Scientist: The site on this abasic site processing protein from Spirochaetota mixes greasy side chains with polar and charged ones. How can a nanobody cover the former while satisfying the latter?

Target: MCFSMTLTNFIDYAEKHYNQINLISEALLKPHYYINAFTNPLHPVVIRQENEEILTLLQWGLIPAWTPNKTKAEELKLMTLNARAETLLEKPSFKESFKKRRCLIPADGFFEWREYNGKKYPYYITLKSKRTFSFAGIWDLWTDPETGEEIKTFSLITTEANKIMEQIHNTKKRMPVILNCENEKEWMLLGNKELLRPYDENDMTAYTISKDITKKGIDLDSPEIIRQFDYEELPEFNP

Starting nanobody: QVQLQESGGGLVQAGGSLRLSCAASGNISSDYISGWYRQAPGKEREFVAAIGLIGFTRYADSVKGRFTISRDNAKNTVYLQMNSLKPEDTAVYYCASDDFEYWGQGTQVTVSS

In silico complex, binder last:
Amino acid sequence: MCFSMTLTNFIDYAEKHYNQINLISEALLKPHYYINAFTNPLHPVVIRQENEEILTLLQWGLIPAWTPNKTKAEELKLMTLNARAETLLEKPSFKESFKKRRCLIPADGFFEWREYNGKKYPYYITLKSKRTFSFAGIWDLWTDPETGEEIKTFSLITTEANKIMEQIHNTKKRMPVILNCENEKEWMLLGNKELLRPYDENDMTAYTISKDITKKGIDLDSPEIIRQFDYEELPEFNP
Amino acid sequence: QVQLQESGGGLVQAGGSLRLSCAASGNISSDYISGWYRQAPGKEREFVAAIGLIGFTRYADSVKGRFTISRDNAKNTVYLQMNSLKPEDTAVYYCASDDFEYWGQGTQVTVSS
């Protein structure tokens, strides 16, 4: 499943969503070369409120509004990092958010691991046609019943892999849902489930990166994280 | 298809230690996030510990400093080292792996006073 991504050029994305720049902290102007879902990070997300699209910070790891307390919230937010497109309407954690609270998640690349001969090889995946893009997402607002604290959280929608991603994510054959520019408004306004299909593999670029990403003490904010690193033992992809 | 097998549970006196193992079987294992949950009689299942793909760990407040989660990717096995056990740690311990898609059947841990 997609649990890591990059946002190295936030300004490129924000040009589309001009009125949100004034709400974003200086920390988001800095390139982020490894955004790890496991840490439940704050991330800029486009949501719709009061008939406007706004770019604001949400925490990755959806906490449903009905969550009874903080202990249960902490449990759920590791289970809600991804939402499978095929079961959105069946899952209690996701169905109301799918119906009412859709979002766009800015990124310029993501990571996935390929298994080959018992070893895992990290790939960095980007689009050929554009530097930044949107993942499809859903979001919710949870209010802690003890403290009154409000937390906005999101989940990233996944779907079946396309022909390239099934060879990269060969263990589970899943990929994030990437929206074309023409589909972003339809997703936000109408939530057409048919938009939750695999992205065009012909517009995708993927290359291997160093396994050093897993070493203790590695600077995950370094552009070296996304530098190409070749592994001679890996077979080519089938077209 | 992945199947998870817990082992290492049993009866232990308070202050003692146990090491739980969760071995994955099947053609392919994808352990991006693996974790341990527990359920005591009459209570809801609660989070104990989790480990992410690049080795980040998380613990429930009730077990921090006493429990350690680890993973051996070569053996497709996740471990929970439980030290300084207390009677309130008594529960069925479940492992989950592959982003919580697969769950084991559970192993009983009983801590006597």

Colleague: Initially, binder Ile33, Ala50, Phe56 and Arg58 surround target Phe38, while binder Phe100 covers target Leu78 and Met79. Numbering is sequential, not an antibody scheme. All structures and outcomes here are computed, not measured.

Scientist: The first trial changes the binder's glycine 52 to aspartate and leucine 53 to phenylalanine. Is predicted binding up, down or flat?

Colleague: Up, and both carry forward. In CDR2, Asp52 hydrogen-bonds to target Asn36 and rests against Phe38, which glycine only grazes. Phe53 meets target Trp113 more fully than leucine. Either mutation could be responsible.

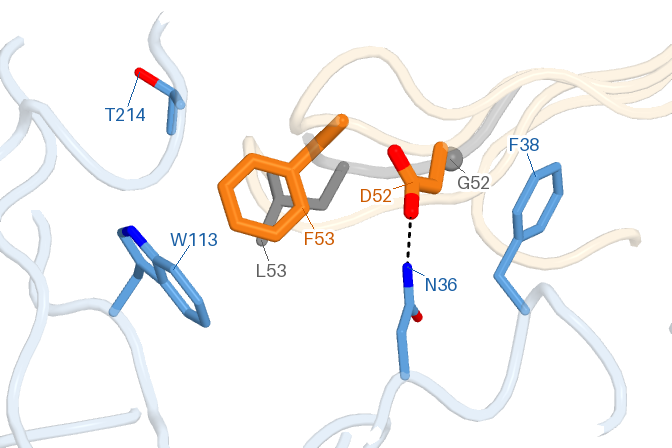
Glycine 52 to aspartate and leucine 53 to phenylalanine appear with old side chains gray, new ones orange, and target Asn36, Phe38 and Trp113 blue. Throughout, dashed lines are the polar contacts of just the one model drawn; the discussion ignores those that don't recur across predictions.

Scientist: Is arginine 58 to proline with phenylalanine 100 to isoleucine an upgrade or a downgrade?

Colleague: A large predicted downgrade. CDR2's Arg58 hydrogen-bonds to the target's Phe38 backbone and Asn40, and pairs with its Glu74. Proline cannot do this, but neither new residue is placed reliably, so the cause is uncertain.

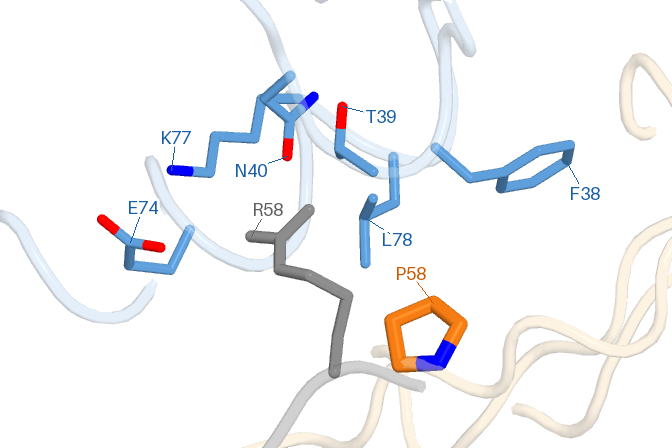
Arginine 58 to proline is shown with target Phe38, Asn40 and Glu74.

Scientist: What happens to affinity with arginine 58 to serine and aspartate 98 to glutamine?

Colleague: Predicted affinity falls sharply. Serine still touches target Phe38 but lacks arginine's polar bonds, while CDR3's Gln98 gives up a salt bridge to target Lys172. Both losses may matter.

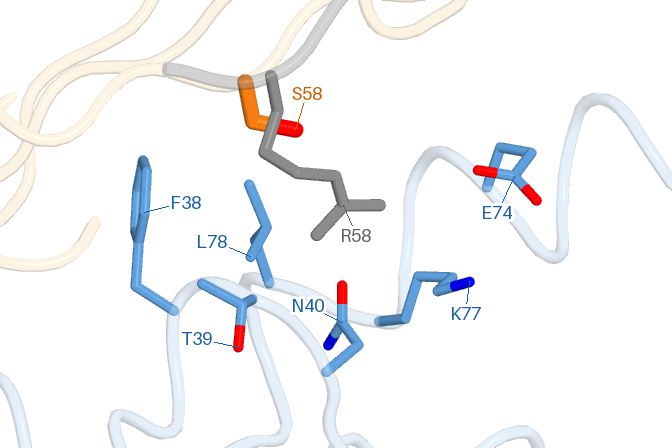
Arginine 58 to serine is shown with target Phe38, Asn40 and Glu74.

Scientist: True or false: phenylalanine 56 to leucine favors binding over the best design so far.

Colleague: False; predicted binding is about the same, so phenylalanine stays. At this CDR2 position, leucine keeps target Phe38 but leaves Thr39 and Leu220. Elsewhere, binder Glu101 gains a salt bridge to target Arg84.

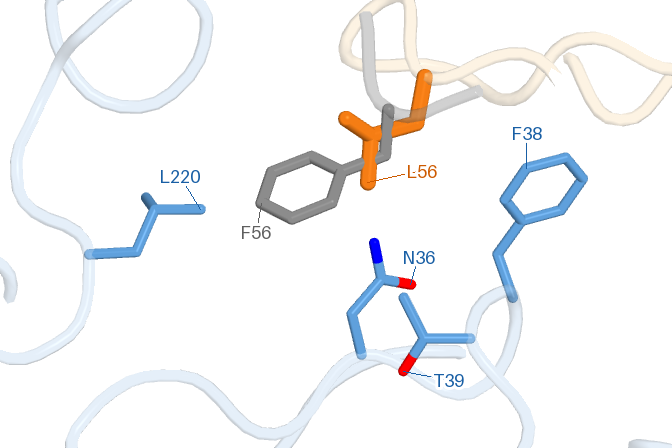
Phenylalanine 56 to leucine is shown with target Phe38, Thr39 and Leu220.

Scientist: Where does phenylalanine 53 to asparagine with glutamate 101 to aspartate stand?

Colleague: Ahead in predicted binding, and both are kept. In CDR3, Glu101 only brushes target Lys172, whereas the shorter Asp101 forms salt bridges with target Arg84 and Lys172. That plausibly outweighs Asn53's reduced contact with target Trp113, though neither mutation is isolated.

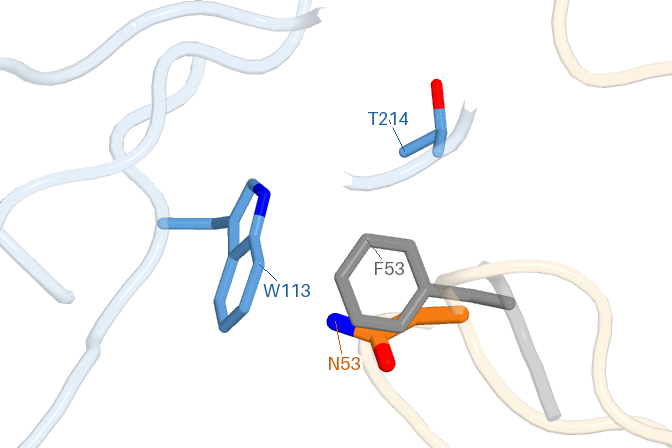
Phenylalanine 53 to asparagine is shown with target Trp113 and Thr214.

Scientist: Would you expect aspartate 31 to glutamate with arginine 58 to leucine to loosen the hold?

Colleague: Yes, the modelled hold loosens. Leucine preserves packing against target Phe38 and Leu78 but cannot replace arginine's polar bonds. In CDR1, Glu31 loses aspartate's salt bridge to target Lys120 and hydrogen bond to Thr171.

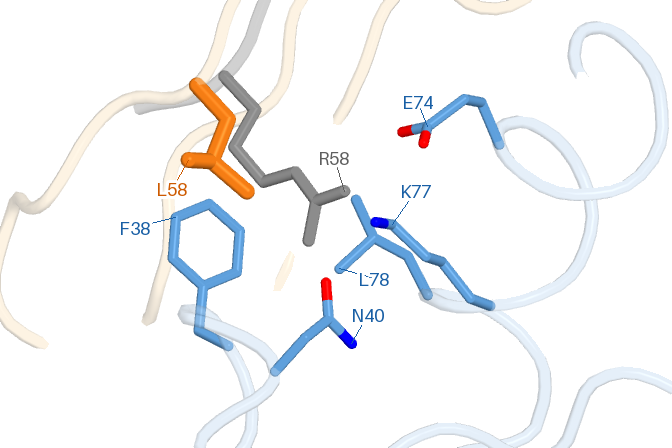
Arginine 58 to leucine is shown with target Phe38, Glu74 and Leu78.

Scientist: Up, down or flat for aspartate 52 to lysine with arginine 58 to lysine?

Colleague: Predicted binding goes down. Lys52 still bonds to target Asn36. Lys58 keeps target Asn40 but misses the Phe38 backbone and Glu74, suggesting that charge alone cannot replace arginine's branched head. The charge reversal at 52 may also hurt.

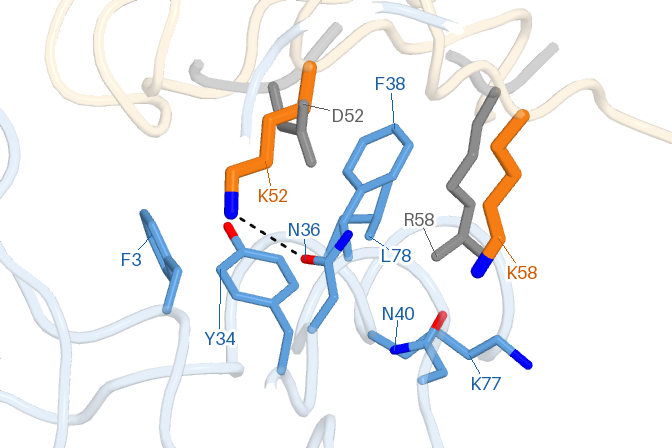
Aspartate 52 and arginine 58, each changed to lysine, appear with target Asn36, Phe38 and Asn40.

Scientist: Alanine 50 to serine with phenylalanine 56 to tyrosine: upgrade or downgrade?

Colleague: A large computed downgrade. In CDR2, Ser50 and Arg58 lose their packing against target Phe38, and Tyr56 no longer reaches target Leu220. The added hydroxyls may suit this greasy patch poorly.

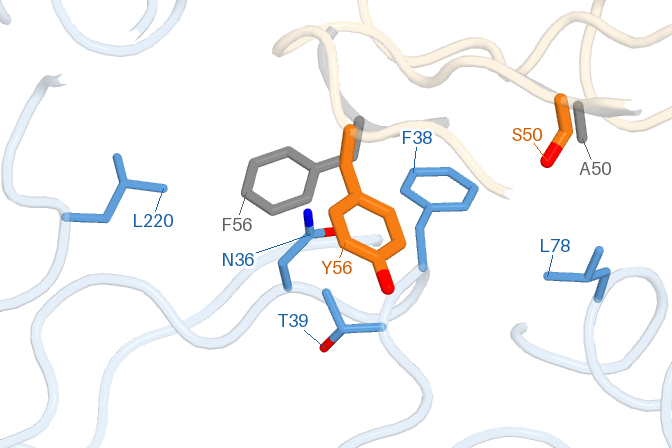
Alanine 50 to serine and phenylalanine 56 to tyrosine appear with target Phe38, Leu78 and Leu220.

Scientist: What does aspartate 52 to alanine do to affinity?

Colleague: Predicted affinity falls steeply. Alanine still lies against target Phe38 but cannot hydrogen-bond to Asn36. As the only mutation, it shows that Asp52 matters, probably through that bond.

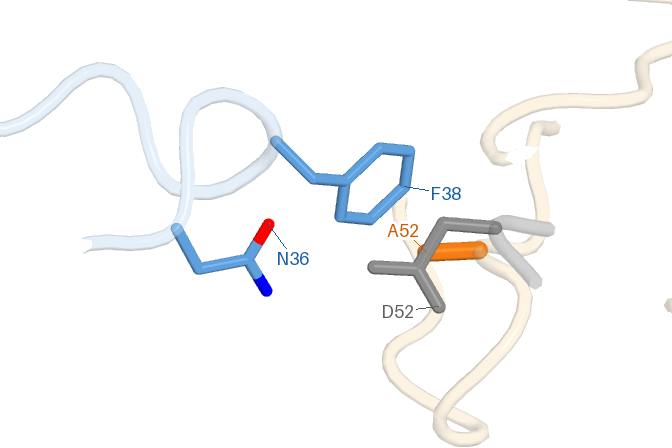
Aspartate 52 to alanine is shown with target Asn36 and Phe38.

Scientist: True or false: alanine 50 to leucine with phenylalanine 100 to arginine favors binding.

Colleague: False; it is predicted to disfavor binding. Leu50 adds contact with target Leu78, but CDR3's Arg100 loses that residue, keeping only Met79. Binder Ile33 also leaves target Phe38. Crowding, or charge on a hydrophobic surface, could explain it.

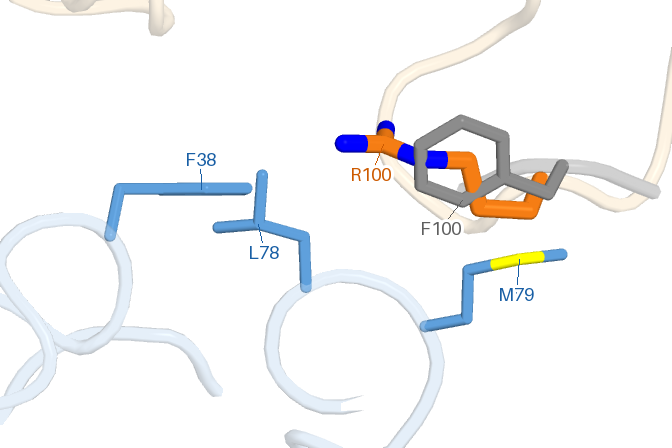
Phenylalanine 100 to arginine is shown with target Leu78 and Met79.

Scientist: Where does isoleucine 54 to proline stand against the best design so far?

Colleague: Behind, as modelled. This CDR2 residue trades target Tyr34 for Trp113 while keeping Thr214, and binder Arg58 loses its salt bridge to target Glu74. Proline's constrained backbone may reshape the loop.

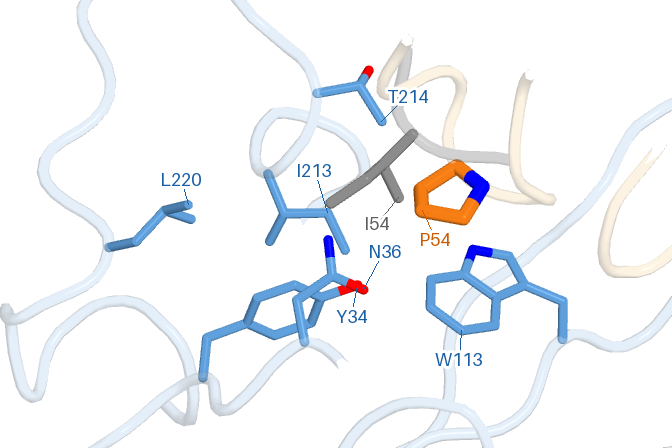
Isoleucine 54 to proline is shown with target Tyr34, Trp113 and Thr214.

Scientist: Would tyrosine 32 to phenylalanine with isoleucine 33 to arginine loosen the hold?

Colleague: Yes, it is expected to. CDR1's Tyr32 touches target Met1 and Phe3 and hydrogen-bonds to Glu112; phenylalanine finds no lasting contact. Arg33 adds a bond to target Leu78's backbone, but binder Phe100, Asp101 and Trp103 each lose a contact, suggesting wider disruption.

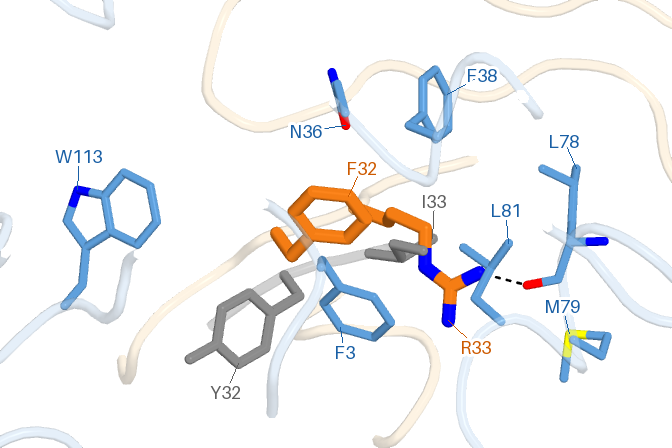
Tyrosine 32 to phenylalanine and isoleucine 33 to arginine appear with target Phe3, Phe38 and Leu78.

Scientist: Tyrosine 32 to threonine with aspartate 101 to tryptophan: up, down or flat?

Colleague: Down, by prediction. The smaller Thr32 only skims target Phe3 and Lys172. Trp101 leans on target Arg84 but, being neutral, forfeits aspartate's salt bridges. Either loss could account for it.

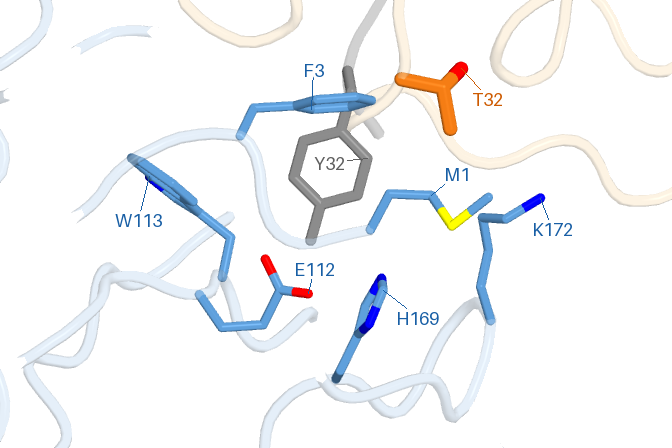
Tyrosine 32 to threonine is shown with target Met1, Phe3 and Glu112.

Scientist: On the best design so far, is phenylalanine 56 to leucine an upgrade or a downgrade?

Colleague: A predicted upgrade, and it is kept. Leucine again retains target Phe38 and leaves Thr39 and Leu220, so the contacts do not explain the gain. The binder now carries Asn53 and Asp101, suggesting that this previously neutral mutation depends on its background.

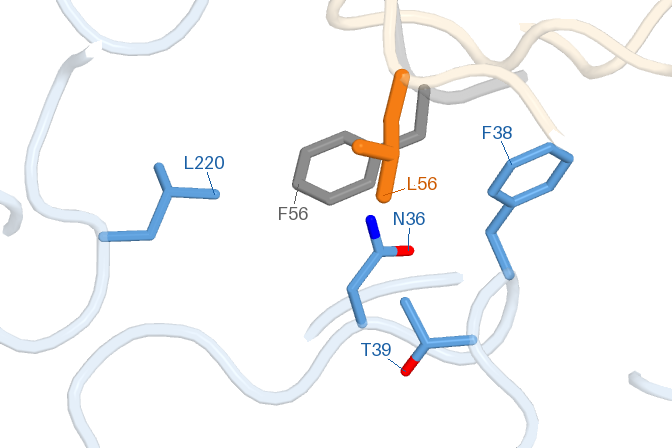
Phenylalanine 56 to leucine is shown with target Phe38, Thr39 and Leu220.

Scientist: Which design is best overall?

Colleague: The one carrying Asp52, Asn53, Leu56 and Asp101. Its predicted binding is far better than the starting nanobody's, and its interface is modelled with confidence.

Final sequence: QVQLQESGGGLVQAGGSLRLSCAASGNISSDYISGWYRQAPGKEREFVAAIDNIGLTRYADSVKGRFTISRDNAKNTVYLQMNSLKPEDTAVYYCASDDFDYWGQGTQVTVSS

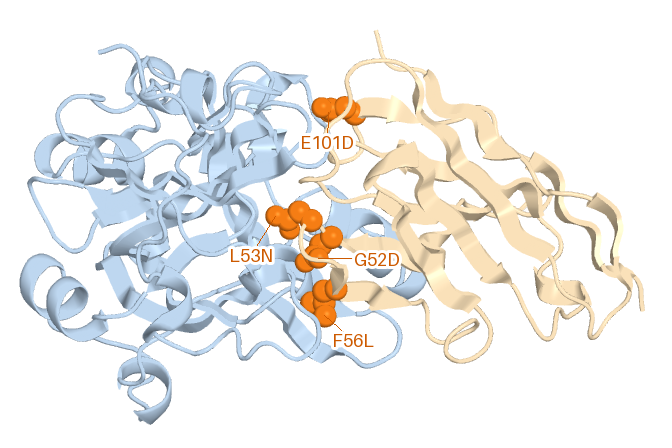
The final complex shows the target pale blue, the binder pale orange and the changed side chains as orange spheres.

Scientist: So what does this target want from a binder?

Colleague: The predictions favor nonpolar side chains around target Phe38, here binder Ile33, Ala50 and Leu56, with binder Phe100 over target Leu78 and Met79. They also favor precise polar partners: Asp52 for target Asn36, Arg58 for target Asn40 and the Phe38 backbone, Asp98 for target Lys172, and Asp101 for target Arg84 and Lys172. Binder Tyr32 and Ile54 are worth keeping.

They disfavor alanine at binder position 52 and proline at 54. Replacing Arg58 or Tyr32, adding hydroxyls at 50 and 56, or putting charge at 100 also looks unfavorable, although that evidence comes only from paired mutations.